The target was a DUF4258 domain-containing protein from the Patescibacteria group, and the sequence used may cover just one domain. Its binding site lay mainly across β-strands, with a loop and one side of a helix, and combined hydrophobic side chains with several basic ones.

Target sequence: MFYFTKYAENKFDILNKHKVFFRREQVEDAVACPDKQGRKAGLLTAEKDGVKVIYKKEEGVIKIITFYPVKNV

Starting antibody Fv: VH: QVQLVQSGAEVKKPGASVKVSCKAFGYSFTDYIMHWVRQAPGQGLEWVGWIMSFDDETNYAQKFQGRVTMTRDTSISTAYMELSRLRSDDTAVYYCARDDLDNPENVIWGQGTMVTVSS VL: DIQMTQSPSSVSASVGDRVTIACRASESIGDNLNWYQQRPGKAPQLLIYAASNLASGVPSRFSGSGSGTDFTLTINSLQPEDFATYYCQQYWSDEYTFGGGTKLEIK

All structures and outcomes were computed rather than measured, with each change in binding reflecting how a structure prediction model rated that variant's interface. Numbering runs sequentially along each chain rather than by an antibody scheme. Binder residues carry VH or VL, and the others belong to the target.

In the starting model, VH D31, VH E57 and VH D99 formed salt bridges with target K11, K56 and K40, respectively. VH M52 and VH F54 covered a patch made of target L43, I65, T66 and Y7, while CDR-H3 lay against Y68 and CDR-L3 met R39 and A41. This design was the first baseline, and a mutation was carried forward only when its variant outperformed the current baseline.

## VH position 57

The mutation E to W at VH position 57 was predicted to impair binding. The glutamate had paired with target K56, which a neutral indole cannot do in the same way. Losing that charge was a plausible cause, although the variant could not be placed reliably.

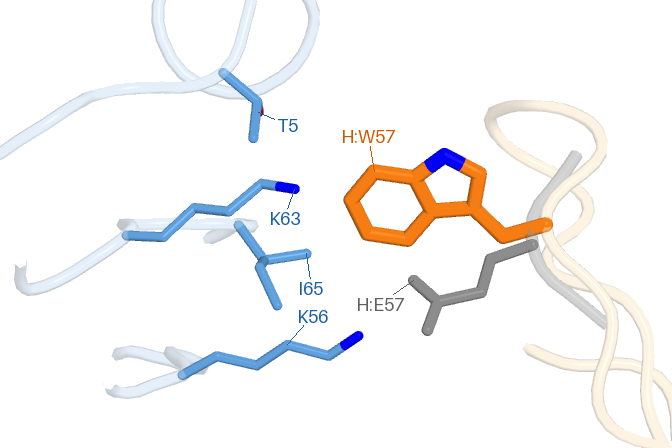
E to W at VH position 57, overlaid on the earlier pose, with the old side chain gray, the new one orange and target T5, K56, K63 and I65 blue. These views use one predicted model apiece and draw its polar contacts as dashes; the description keeps to bonds found in a majority of the models.

## VL position 92

With W to D at VL position 92, the variant scored about level with the baseline and was not kept. The tryptophan had rested against target R39. An aspartate might trade that packing for charge attraction, but the modelled pose was too uncertain to tell.

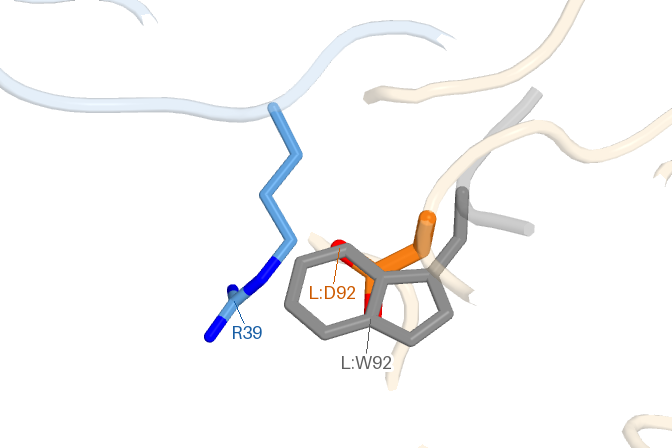
W to D at VL position 92, beside target R39.

## VH position 52

Changing M to L at VH position 52 was predicted to improve binding greatly, and this became the baseline. The methionine had packed against target L43, whereas the leucine only grazed L43 and I65.

The gains lay nearby: VH W50 now packed against L43 and hydrogen-bonded to the A41 backbone, and VH I33 reached K40. Meanwhile, VH F29 left L15 and P69, and VH D102 lost a backbone hydrogen bond with Y68. The shorter, branched side chain may have let its neighbours settle around the target's loop.

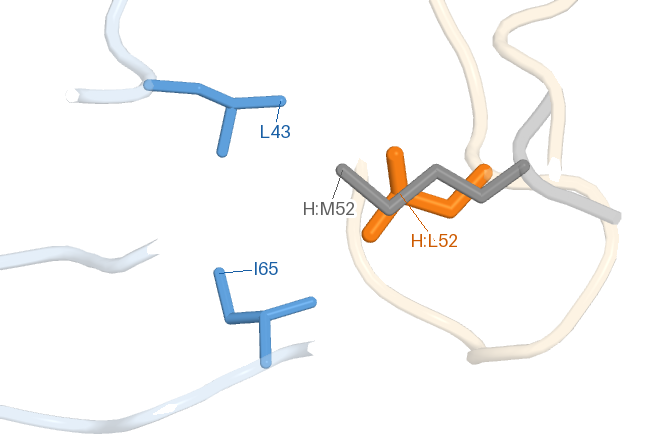
M to L at VH position 52, with target L43 and I65.

## VL position 94

The variant with D to K at VL position 94 underperformed in silico. The aspartate had brushed target A41 and G42, and the lysine packed against G42. That closer contact did not explain the decline.

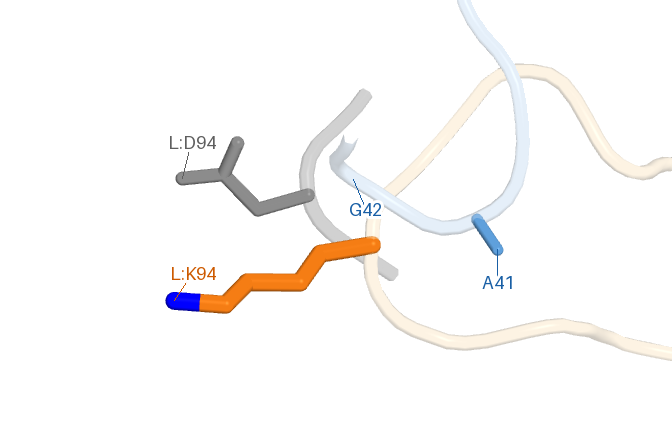
D to K at VL position 94, near target A41 and G42.

## VH position 33 and VL position 92

Together, I to V at VH position 33 and W to Y at VL position 92 had a negative predicted effect. The valine contacted target A41 instead of K40, while the tyrosine kept the R39 packing and added a backbone hydrogen bond. The pose shifted, and VH N59 and VL Y91 lost their hydrogen bonds to the A41 backbone as VL Y96 gained one. This comparison alone could not separate the two mutations.

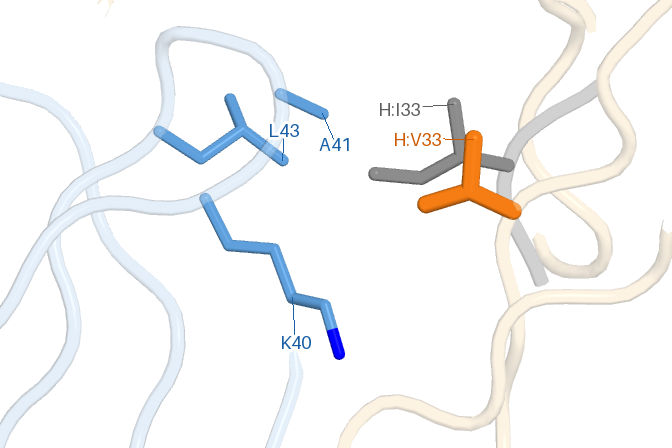
I to V at VH position 33, with target K40, A41 and L43.

## VH positions 54 and 102

A variant combining F to L at VH position 54 with D to T at VH position 102 scored far below the baseline. The phenylalanine had covered target Y7, I65 and T66, and the aspartate had leaned on Y68. No dependable pose emerged, and either mutation or both could have been responsible.

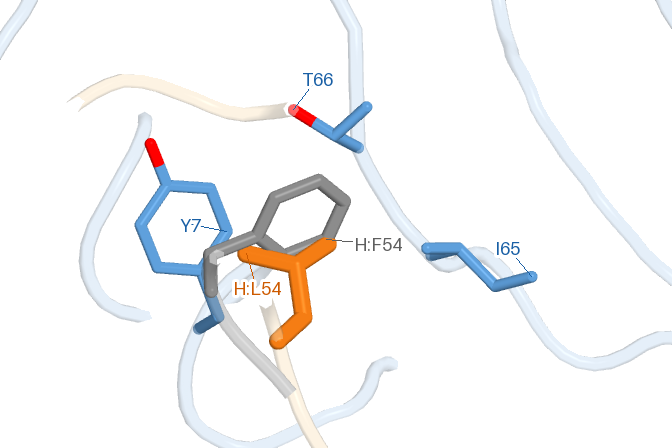
F to L at VH position 54, with target Y7, I65 and T66.

## VH position 31

For D to G at VH position 31, the predicted effect was negative. The aspartate had hydrogen-bonded to target Y7 and T66, packed against Y7 and paired with K11. Glycine offered only a backbone hydrogen bond to Y7.

VH D102 took over polar contacts with Y7 and K11, but VH F54 lost its packing against T66 and VH L101 against Y68. Removing the side chain probably left this surface less well filled.

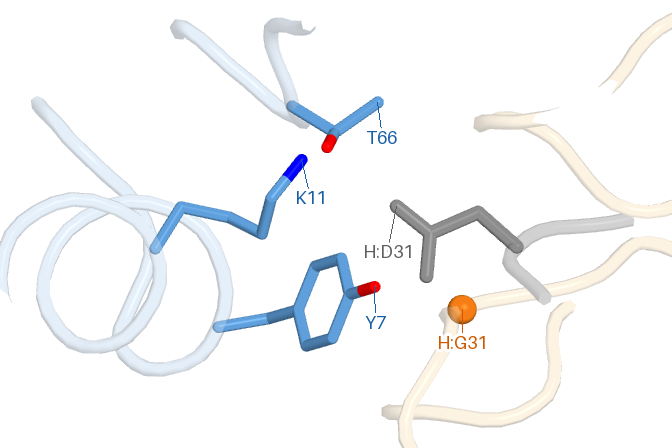
D to G at VH position 31, with target Y7, K11 and T66.

## VH position 101

The mutation L to V at VH position 101 was predicted to impair binding severely. Like the leucine, the valine packed against target Y68 and made a backbone hydrogen bond with it, and it also reached I54. The contacts thus left the loss unexplained, though a β-branched residue may have suited the CDR-H3 conformation less well.

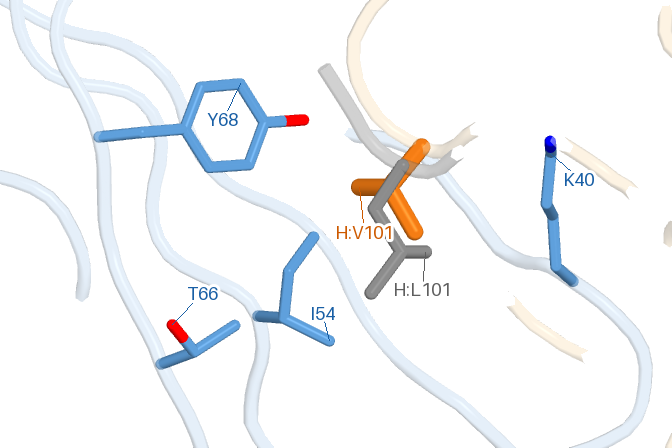
L to V at VH position 101, among target K40, I54, T66 and Y68.

## VH position 33

On its own, I to V at VH position 33 underperformed by a wide margin in silico. Isoleucine had packed against target K40, but valine, one carbon smaller, held no consistent contact, suggesting that reach mattered. The earlier double mutant had fallen less, so tyrosine at VL position 92 may have partly compensated.

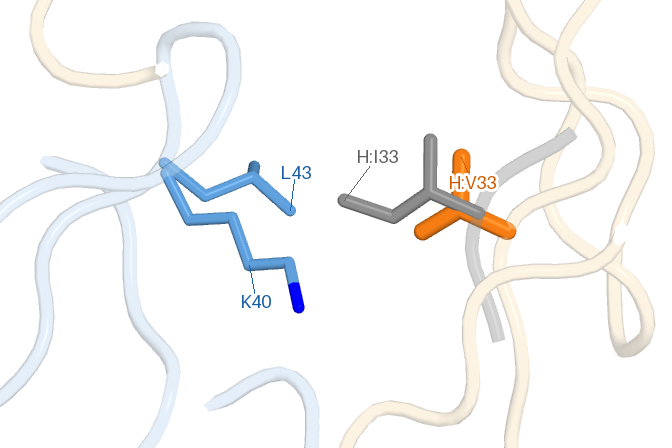
I to V at VH position 33, near target K40 and L43.

## VH position 52

With L to V at VH position 52, the design scored far below the baseline. Leucine had touched target L43 and I65 only lightly, yet the valine variant had no trustworthy pose. Since methionine, leucine and valine are all hydrophobic, length and shape probably distinguished them.

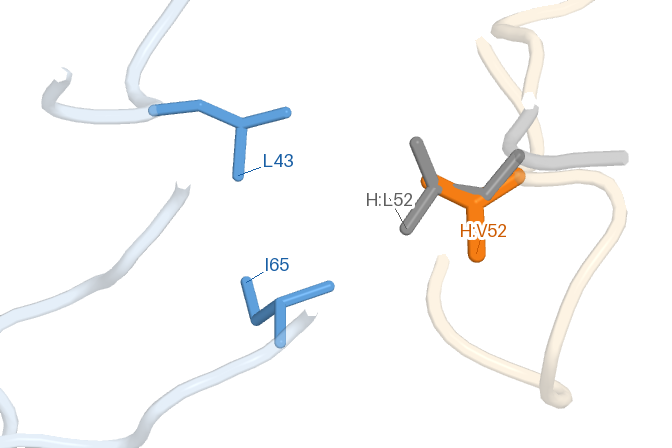
L to V at VH position 52, beside target L43 and I65.

## VH position 54 and VL position 93

Pairing F to H at VH position 54 with S to T at VL position 93 had a strongly negative predicted effect. Histidine retained target I65 but not Y7 or T66, and threonine lost the serine's faint contacts with A41 and G42. VH L101 also stopped packing against Y68. The interface thinned in several places, and neither mutation could be singled out.

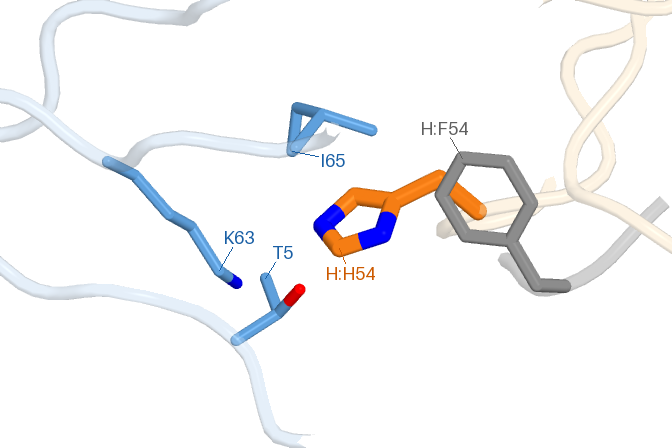
F to H at VH position 54, with the old binder overlaid on the new pose near target T5, K63 and I65.

## VL position 93

Changing S to M at VL position 93 was predicted to impair binding greatly. The serine had sat at the edge of target A41 and G42. There may have been little room for a larger side chain beside that loop, but the variant's placement was too uncertain to show it.

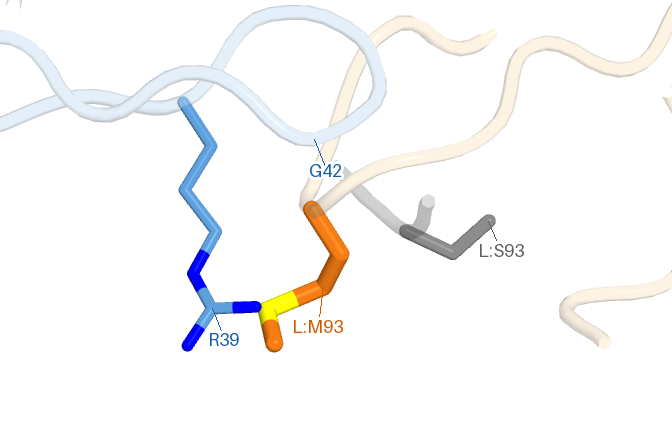
S to M at VL position 93, overlaid on the earlier pose with target R39 and G42.

## VH position 99

The variant carrying D to Y at VH position 99 fell far below the baseline in silico. The salt bridge to target K40 disappeared, and the tyrosine found no stable partner. In the shifted pose, VH Y27 engaged H18, but VH W50 and VH N59 lost their hydrogen bonds to the A41 backbone. The charge pair had probably helped hold the antibody against that loop.

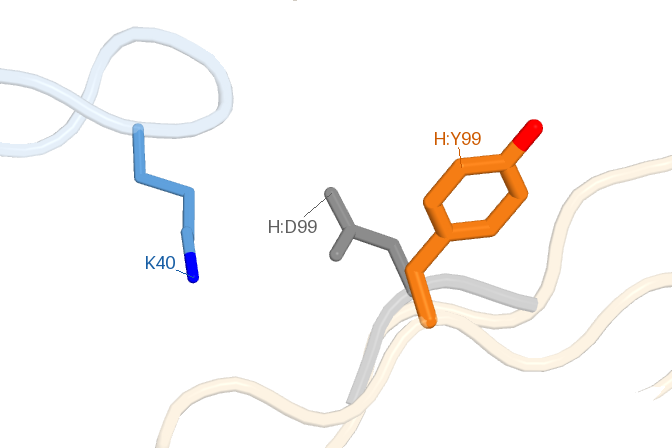
D to Y at VH position 99, with target K40.

## VH positions 54 and 57

The combination of F to L at VH position 54 and E to M at VH position 57 underperformed heavily in silico. It removed both the ring over target Y7, I65 and T66 and an acid that, in this baseline, paired with K56 and K63. Any relief of repulsion from nearby target E58 was apparently insufficient. The pose was unreliable, and each mutation's share remained unknown.

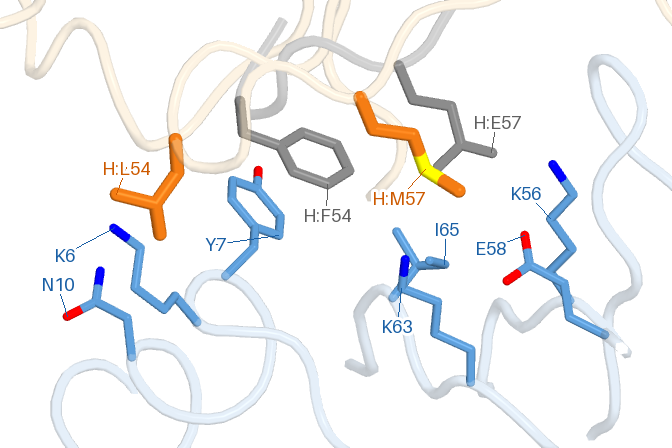
E to M at VH position 57 and F to L at VH position 54, with target residues including Y7, K56, E58, K63 and I65.

## VH position 31

With D to P at VH position 31, the variant scored far above the baseline and replaced it. Proline gave up the aspartate's hydrogen bonds and salt bridge, and packed against target Y7, I65 and T66.

The pose moved: VH F54 left Y7 and gained L43, VH I33 gained A41, and VH W50 exchanged its L43 contact and A41 hydrogen bond for packing against A41. Given the glycine result, simply removing the charge was an unlikely explanation. Proline's compact ring probably fitted this patch and may have stiffened CDR-H1.

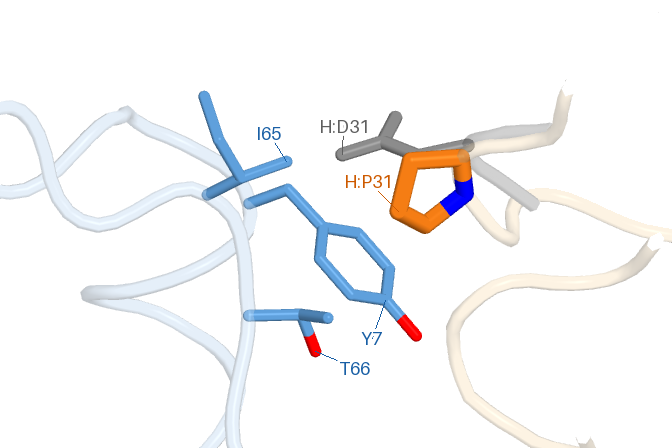
D to P at VH position 31, with the old binder overlaid on the new pose beside target Y7, I65 and T66.

## VH position 31

The predicted effect of P to F at VH position 31 was strongly negative. Phenylalanine still contacted target Y7 and I65 but lost T66, and VH D102 no longer packed against K11. Hydrophobicity alone did not seem enough, pointing instead to proline's size or backbone constraint.

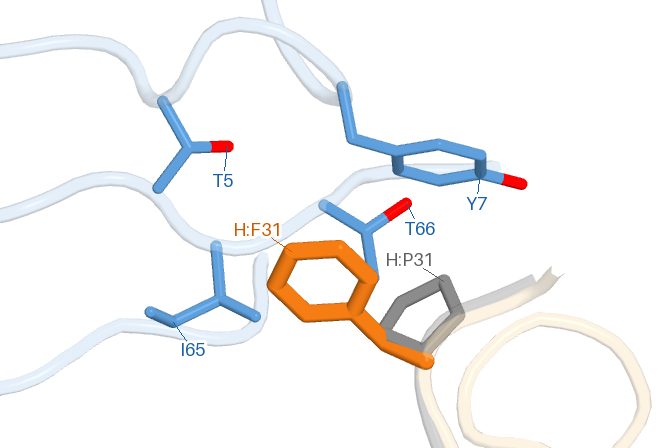
P to F at VH position 31, with target T5, Y7, I65 and T66.

## VH position 54

The mutation F to N at VH position 54 left predicted binding essentially unchanged, and phenylalanine was retained. Asparagine kept the contact with target I65 and lost L43, which VH L52 picked up. The aromatic ring therefore seemed dispensable in this baseline, perhaps because VH P31 now covered Y7 and T66.

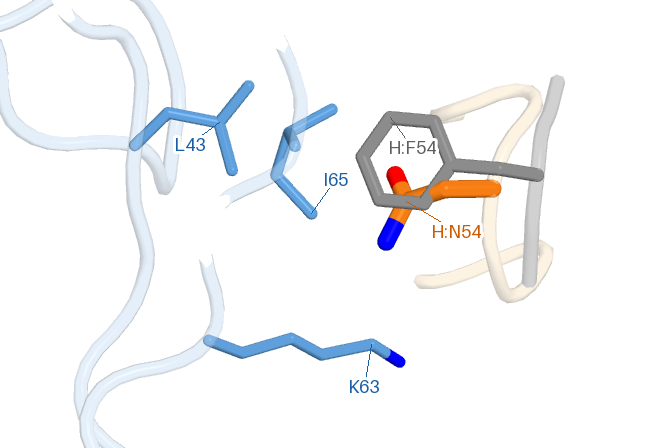
F to N at VH position 54, near target L43, K63 and I65.

## VH position 29 and VL position 94

Combining F to S at VH position 29 with D to K at VL position 94 outperformed the baseline in silico, and both were kept. VH position 29 only skimmed target Y7 before and after, while the lysine packed against G42 where the aspartate had held no lasting contact. The same lysine mutation had underperformed alone in an earlier baseline, so the gain could have come from the serine, the changed background or the combination.

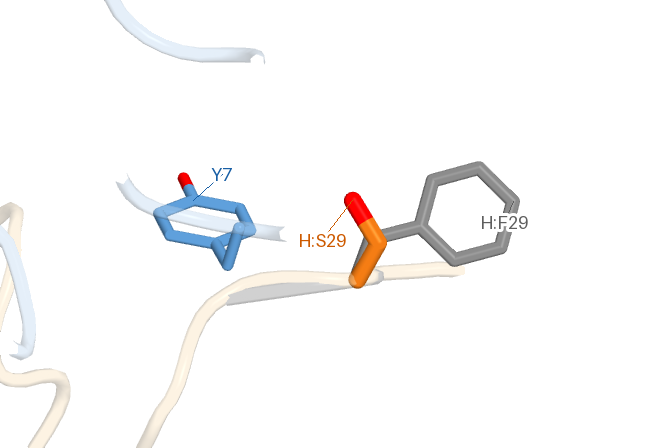
F to S at VH position 29, beside target Y7.

## What the predictions favored

That last variant was the best overall, scoring far above the start with a confidently modelled interface. It carried F to S at position 29, D to P at position 31 and M to L at position 52 in VH, and D to K at position 94 in VL.

Final sequence: VH: QVQLVQSGAEVKKPGASVKVSCKAFGYSSTPYIMHWVRQAPGQGLEWVGWILSFDDETNYAQKFQGRVTMTRDTSISTAYMELSRLRSDDTAVYYCARDDLDNPENVIWGQGTMVTVSS VL: DIQMTQSPSSVSASVGDRVTIACRASESIGDNLNWYQQRPGKAPQLLIYAASNLASGVPSRFSGSGSGTDFTLTINSLQPEDFATYYCQQYWSKEYTFGGGTKLEIK

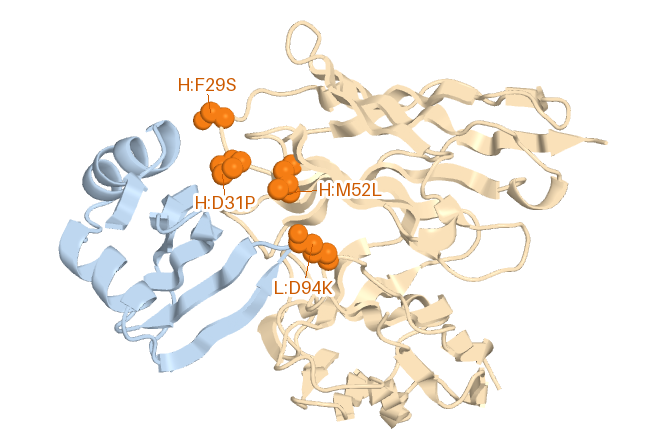
The final complex, with the target pale blue, the binder pale orange and side chains that differ from the start as orange spheres.

The predictions favored closely fitted nonpolar side chains at the centre: VH P31 on target Y7, I65 and T66, VH L52 near L43, VH I33 on K40 and A41, and VH L101 on K40, L43 and I54. Around them, they favored acids facing lysines, with VH D99 at K40, VH D55 and VH E57 at K56, VH D102 at K11 and VL D31 at K36. Aromatic VH W50, VL Y91, VL W92 and VL Y96 lined the stretch from G38 to A41.

VH position 54 and VL position 92 each tolerated a polar replacement in one background, the latter with an uncertain pose. The changes to avoid, by these predictions, were valine at VH positions 33, 52 or 101, glycine or a bulky ring at VH position 31, a long side chain at VL position 93, and aromatics in place of the acids at VH positions 57 and 99.